Researcher: An exposed phenylalanine sits on a helix beside the edge of a β-sheet in our target, a recombinase family protein from Eubacteriales. The binder is a nanobody, numbered sequentially along its chain rather than by an antibody scheme.

Target: MEQRRGAWIYCAIDAPDDTHDTLKEQFKQLIDYADQMELEVVGSSSDVGAKPLWERNGFRQFVNQVQKGSVKVLLIMNRNCLSRSSMQLARVQILQESHGVRVYSPMEGEIGFSH

Starting nanobody: QVQLVESGGGLVQAGGSLRLSCAASGSSFIVLRWGWYRQAPGKQRELVAAIRSSGRIKYADSVKGRFTISRDNAKNTVYLQMNSLKPGDTAVYYCNLKAVVNSLSQSYWGQGTQVTVSS

The predicted pose of the binder on its target:
Amino acid sequence: MEQRRGAWIYCAIDAPDDTHDTLKEQFKQLIDYADQMELEVVGSSSDVGAKPLWERNGFRQFVNQVQKGSVKVLLIMNRNCLSRSSMQLARVQILQESHGVRVYSPMEGEIGFSH
Amino acid sequence: QVQLVESGGGLVQAGGSLRLSCAASGSSFIVLRWGWYRQAPGKQRELVAAIRSSGRIKYADSVKGRFTISRDNAKNTVYLQMNSLKPGDTAVYYCNLKAVVNSLSQSYWGQGTQVTVSS
Repeated sequence: MEQRRGAWIYCAIDAPDDTHDTLKEQFKQLIDYADQMELEVVGSSSDVGAKPLWERNGFRQFVNQVQKGSVKVLLIMNRNCLSRSSMQLARVQILQESHGVRVYSPMEGEIGFSH
Repeated sequence: QVQLVESGGGLVQAGGSLRLSCAASGSSFIVLRWGWYRQAPGKQRELVAAIRSSGRIKYADSVKGRFTISRDNAKNTVYLQMNSLKPGDTAVYYCNLKAVVNSLSQSYWGQGTQVTVSS
């Protein structure tokens, strides 16, 4: 029996709070996407505000599960849920390469992070 | 914490119908999947029906066309409508919920409800 890849659902907005339920809507779409991709959801987290990624509590929860080996897929709404900083995205690429993590979006498909 | 309460079991004649209910209560949680399982004496527990948060449904072959899983998201409740019951459907039926609680996926089980189908 084929074992499903473990996925983490990460919801994020740049705004300092979520007064328009944007995180809830992201989660709803990402859970449906995980089902379509036949992924096993390991967990979910969210962040507000434009902090560097490793300063975000929700993003660190994702990283922790990657380091434990339980997560191989990250699901996000789009690239902007992570960072616009090339330095931060380079750190994401290192995480991907060192742990075999792939990133997907229902809007963008598989997301790659080039040097 | 999440608790599940099953109801609706009982004794019914072959050919009859029963409707099982399972309501979840407790701390904030997000449903990933509901499942109904059953276990007859001396047998292993088996999946009967499941419904995912997306609405995708799976049935055991032995119950297709006779059983229907459904849910009421506002009540955090899943149902199993069991029609055309056979003596072979006699078992303890268990509700299962897979949900995200405190960021992590967790699995919860009810205590079970007896279904007995007489000929």

Modeller: That is target F27. The nanobody's CDR1 and CDR2 face its helix, while CDR3 pairs with the neighbouring strand. Every structure and outcome here comes from a prediction model's assessment of the interface, with nothing measured in a lab.

Researcher: The first candidate combines L32F, S54D and K98D. In CDR1, L32 rests against target I31 and V41; in CDR2, S54 hydrogen-bonds to target D35; in CDR3, K98 forms a salt bridge with target E40. What happens?

Modeller: It greatly underperforms the starting design in silico, and the model cannot place it reliably. Two new carboxylates facing acidic target residues probably cause repulsion, though the larger ring could also contribute.

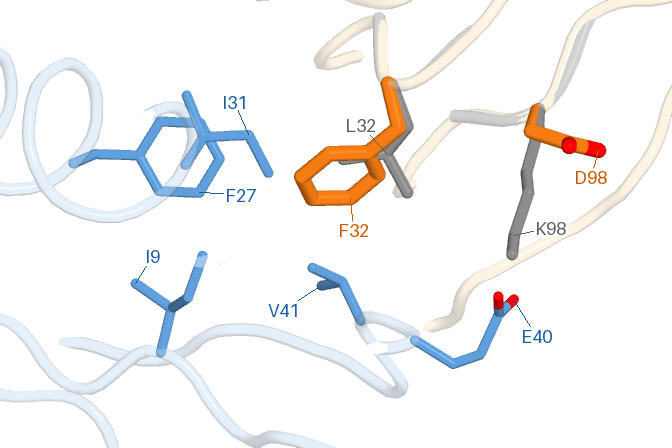
L32F and K98D overlaid on the starting pose near target I31, E40 and V41, with old side chains gray, new ones orange and target residues blue. The close-ups each come from a single predicted structure, whose polar contacts are dashed; the discussion ignores those that don't recur across predictions.

Researcher: What about V100H in CDR3, where valine only grazes target S44?

Modeller: Predicted binding is much weaker. Histidine reaches target F27 and G43 and hydrogen-bonds to S44, but binder L32 leaves target V41, and binder S103 loses hydrogen bonds to target S44 and Q61. The ring seems to fit only at its neighbours' expense.

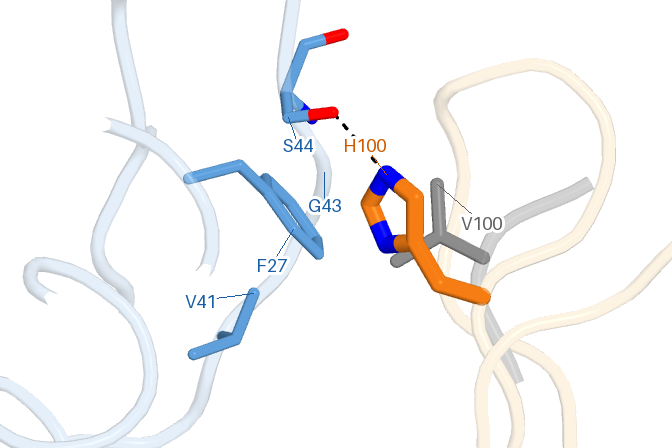
V100H beside target F27, G43 and S44.

Researcher: R52Q replaces a CDR2 arginine that pairs with target D35 but lies near the similarly charged target R4. How does it fare?

Modeller: It is predicted to be tolerated, with no gain, so the starting design remains the current lead. Glutamine lies against target D35. Losing an attraction and a repulsion together may roughly balance out.

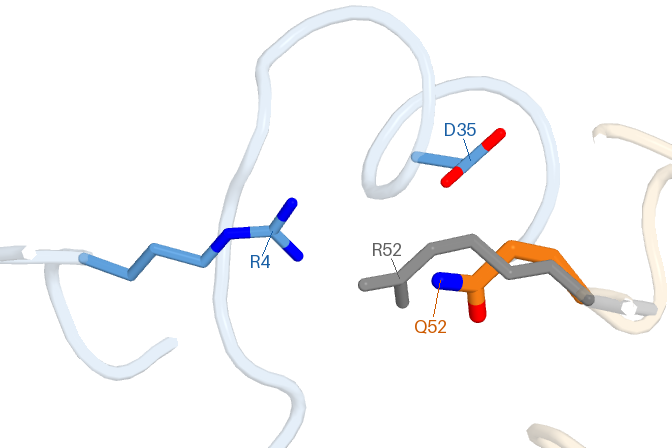
R52Q with target R4 and D35.

Researcher: Take L32T, S103N and L104F. L32 touches target I31 and V41. In CDR3, S103 hydrogen-bonds to target S44 and Q61, and L104 leans on target W8.

Modeller: This candidate is less likely to bind, by the model. Threonine hardly reaches target I31, asparagine drops a hydrogen bond to the target S44 backbone, and phenylalanine keeps target W8 while adding Q65. The fit along the strand may suffer, but no single change can be blamed.

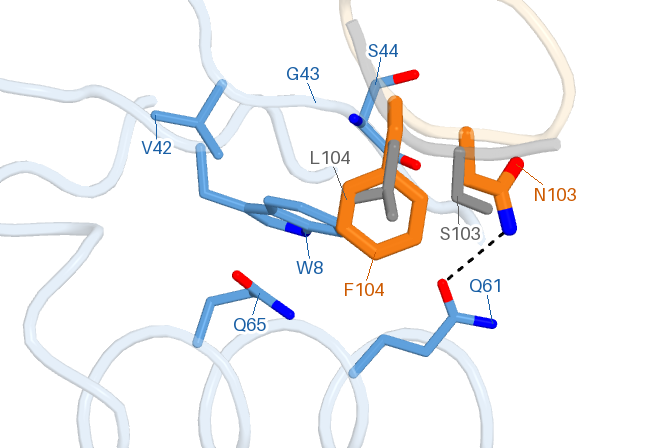
S103N and L104F near target W8, S44, Q61 and Q65.

Researcher: And I30L with S53H? I30 in CDR1 sits against target F27, while S53 in CDR2 just brushes target I31.

Modeller: The pair outperforms the starting design in silico and becomes the current lead. Leucine stays on target F27. Histidine meets target K28 and I31 and hydrogen-bonds to D32, as does the backbone of binder S54. Wider coverage of the helix or a better leucine fit could be responsible.

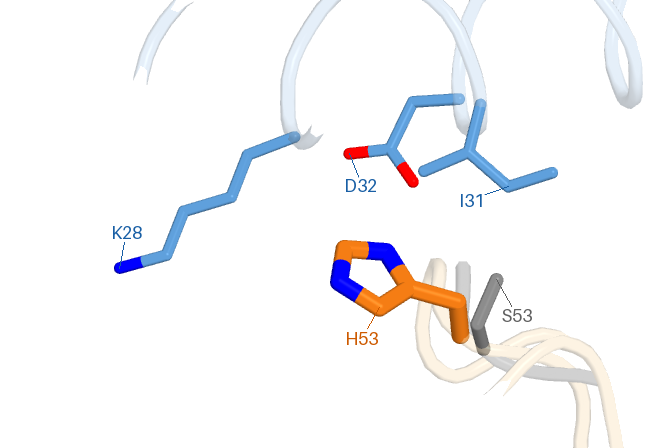
S53H beside target K28, I31 and D32.

Researcher: In that lead, S103 touches target W8 and hydrogen-bonds to target S44 and Q61. What does S103D do?

Modeller: It is predicted to be severely damaging. Aspartate keeps the contact with target W8 and the backbone pairing with S44, but the other hydrogen bonds disappear. It cannot donate as a hydroxyl does, and partly burying its charge is probably costly.

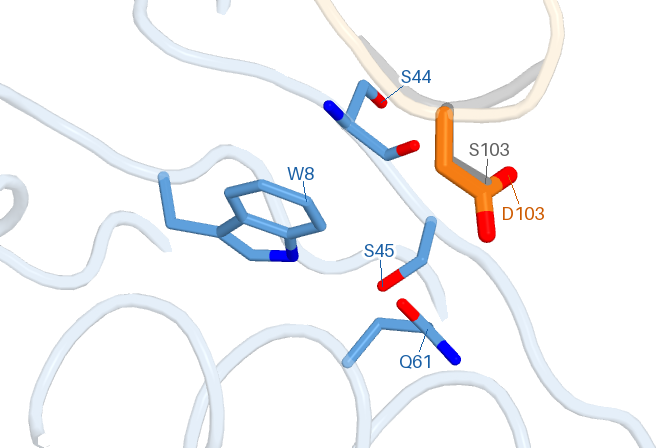
S103D among target W8, S44 and Q61.

Researcher: Consider R33K, R52L and V100I. R33 in CDR1 has no consistent target contact, R52 still lies near target D35 and R4, and V100 rests on target S44.

Modeller: This is expected to be a stronger binder, and all three changes enter the current lead. Lysine has no steady partner either. Leucine lies along target I31, D32 and D35, and isoleucine covers target G43 and S44. Binder L32 and H53 now reach target F27, although CDR2 loses hydrogen bonds to target D32 and D35. Better nonpolar packing plausibly outweighs those losses, with the credit belonging to the set.

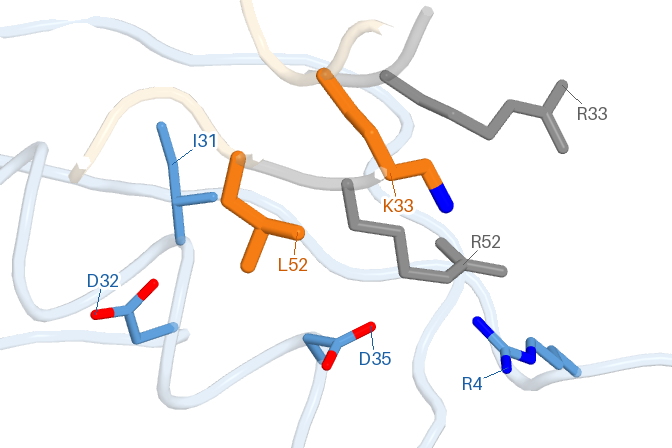
R52L and R33K with target R4, I31, D32 and D35.

Researcher: What of L30F, I100L and L104V? L30 contacts target F27, I100 covers target G43 and S44, and L104 touches target W8 and Q65.

Modeller: The candidate is far less likely to bind, by the model. Phenylalanine keeps target F27, leucine shifts from target S44 toward F27, and valine loses target W8 and Q65. Binder L32 and H53 also leave target F27. All these side chains are hydrophobic, which suggests that reach and shape matter too.

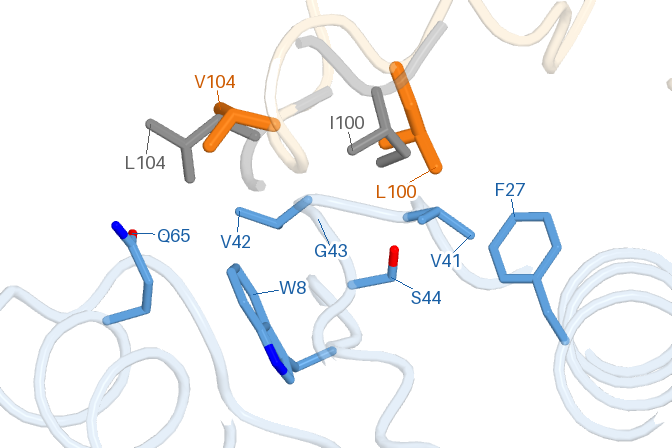
I100L and L104V near target W8, F27, G43 and S44.

Researcher: Next come L52Q and S105K. L52 lies along target I31, D32 and D35. S105 in CDR3 hydrogen-bonds to the target V41 backbone and pairs with target V42.

Modeller: Predicted binding is weaker. Glutamine retains only target D35. Lysine gains a salt bridge to target E40 but gives up the bond to V41. The added attraction apparently cannot replace the lost helix packing and hydroxyl bond.

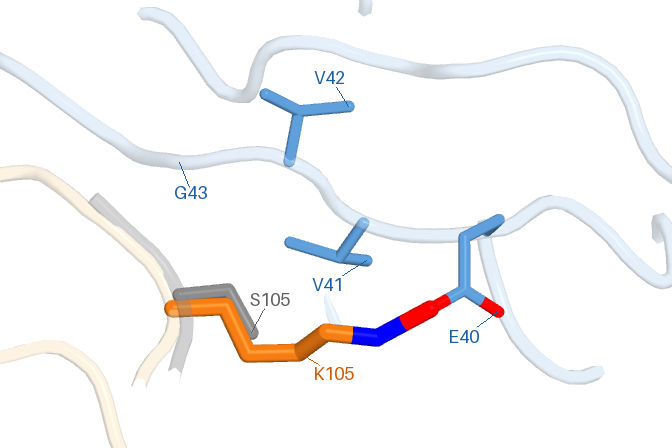
S105K beside target E40, V41 and V42.

Researcher: And S105Y alone, replacing that serine at target V41 and V42?

Modeller: It underperforms the current lead by a wide margin in silico. Tyrosine preserves the pairing with target V42 but loses the hydrogen bond to V41. A small hydroxyl close to the backbone seems to suit this spot, and tyrosine holds its own much farther out.

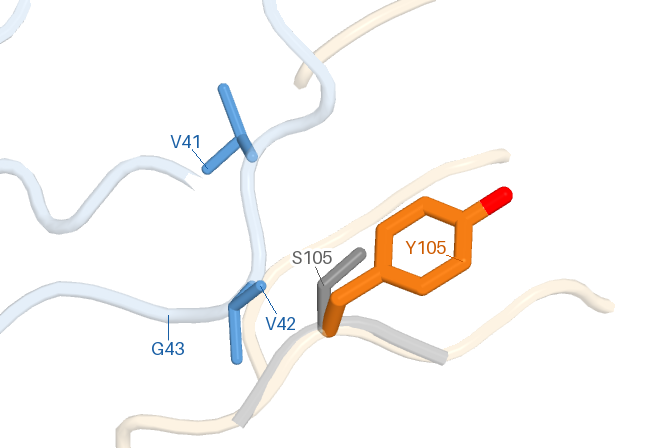
S105Y against target V41, V42 and G43.

Researcher: How about V31I with S103I? Binder V31 in CDR1 skims target F27 and I31, and S103 engages target W8, S44 and Q61.

Modeller: That is expected to be a weaker binder. Binder I31 finds no lasting contact. Binder I103 keeps the backbone pairing and touches target Q61 without a hydrogen bond, while binder L32 and H53 slip off target F27. Either loss could matter.

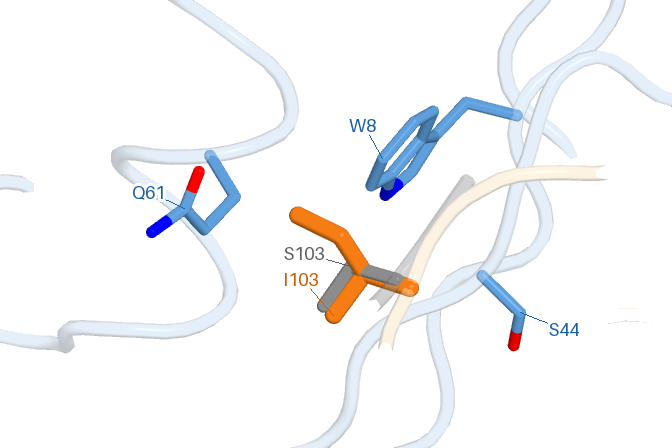
S103I with target W8, S44 and Q61.

Researcher: Another candidate has L30M, H53W and R56H. L30 meets target F27, H53 meets target F27, K28 and I31, and R56 in CDR2 lightly touches target D32 and Q36.

Modeller: Predicted binding is essentially unchanged, so the current lead stays. Methionine keeps target F27, tryptophan touches target F27 and I31, and histidine remains peripheral. These positions appear fairly accommodating, although opposing effects could cancel.

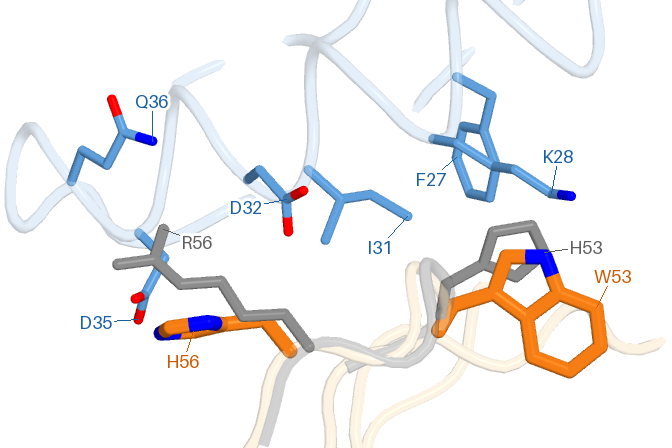
H53W and R56H along target F27, I31, D32 and D35.

Researcher: What does I100Y do, where isoleucine covers target G43 and S44?

Modeller: The change is predicted to be highly damaging. No dependable pose emerges, so there are no contacts to interpret. Given the histidine result, the space between helix and strand is probably too tight for a ring.

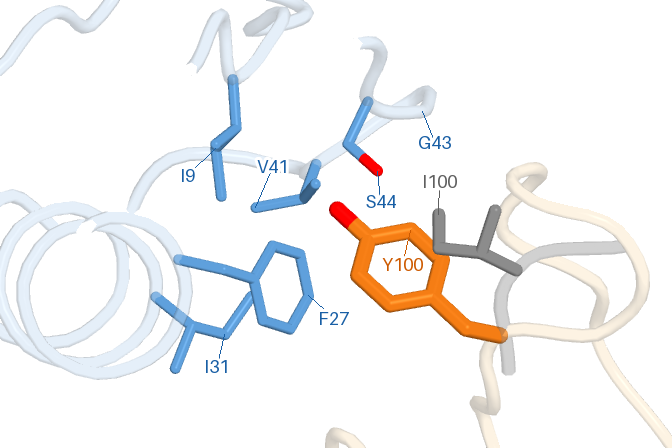
I100Y with target F27, I31, G43 and S44.

Researcher: And L32S? That leucine now touches target F27, I31 and V41.

Modeller: The candidate is about as likely to bind, by the model, and the current lead keeps leucine. Serine touches only target I31, which binder H53 leaves, while binder I100 gains target F27. That new contact may compensate.

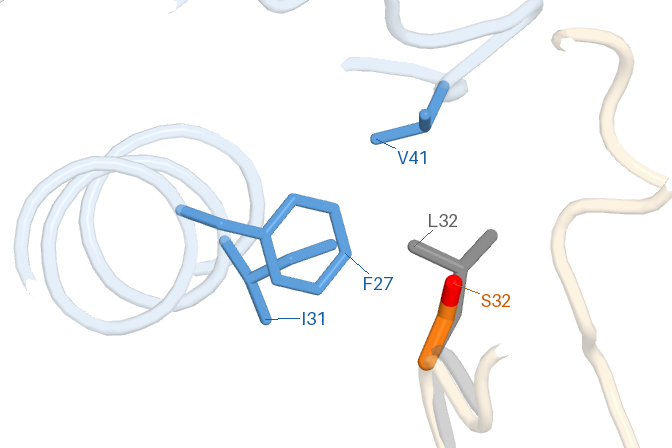
L32S near target F27, I31 and V41.

Researcher: Suppose L32K comes with S103Y and S105L. L32 has those same partners, S103 engages target W8, S44 and Q61, and S105 bonds to target V41 and V42.

Modeller: Together they underperform in silico. Lysine keeps target I31 and V41 but loses F27. Tyrosine adds target S45 and the backbone pairing survives, yet the hydrogen bonds to target Q61 and V41 vanish. This fits a role for the serine hydroxyls without isolating it.

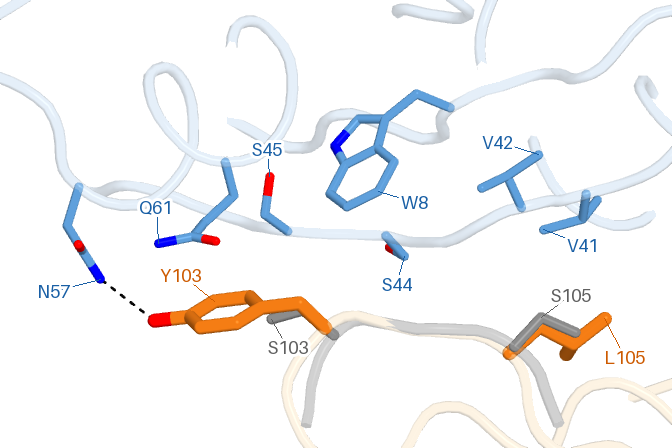
S103Y and S105L beside target W8, V42, S44 and Q61.

Researcher: What about H53A, where histidine lies against target F27, K28 and I31?

Modeller: It is predicted to be advantageous and joins the current lead. Alanine only grazes target K28 and I31, binder L52 leaves target D32, and binder I100 gains target F27. The contacts alone do not explain the gain; removing bulk may let the loops settle more comfortably.

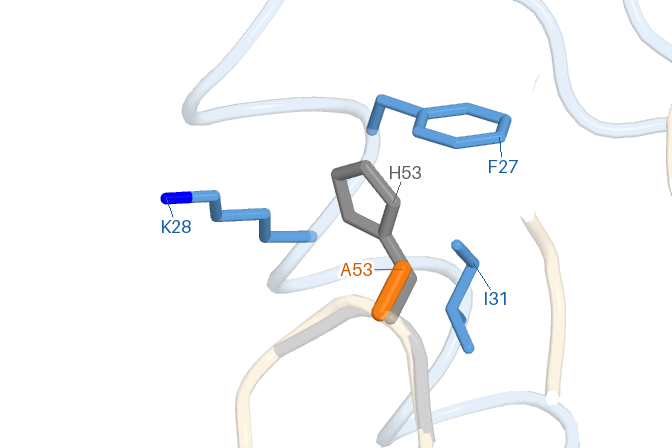
H53A beside target F27, K28 and I31.

Researcher: Which design comes out best overall?

Modeller: That one, with much stronger predicted binding than the start. It carries I30L, R33K, R52L, S53A and V100I.

Final nanobody: QVQLVESGGGLVQAGGSLRLSCAASGSSFLVLKWGWYRQAPGKQRELVAAILASGRIKYADSVKGRFTISRDNAKNTVYLQMNSLKPGDTAVYYCNLKAIVNSLSQSYWGQGTQVTVSS

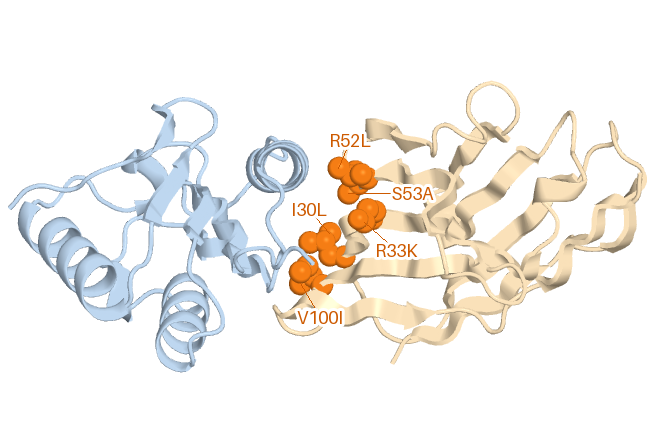
The final complex, with the target pale blue, the binder pale orange and side chains that differ from the start as orange spheres.

Researcher: So what does this target want from a binder?

Modeller: The predictions favor a CDR3 whose backbone pairs with target V42 and S44, with serines at binder 103 and 105 supplying hydrogen bonds to target Q61 and V41. They favor a compact, branched side chain such as isoleucine at binder 100, between target F27 and the strand. Leucine at binder 104 suits target W8 and Q65, though no candidate changes it alone.

Along the helix, the favored design puts binder L30 on target F27 and binder L52 on target I31 and D35, with a small residue at binder 53. Binder S54 and R56 engage target D32, and binder K58 pairs with target D35. Binder position 32 accepts leucine or serine.

The predictions argue against rings at binder 100, aspartate at 103 and bulk at 105, and less certainly against acidic side chains facing target D35 and E40.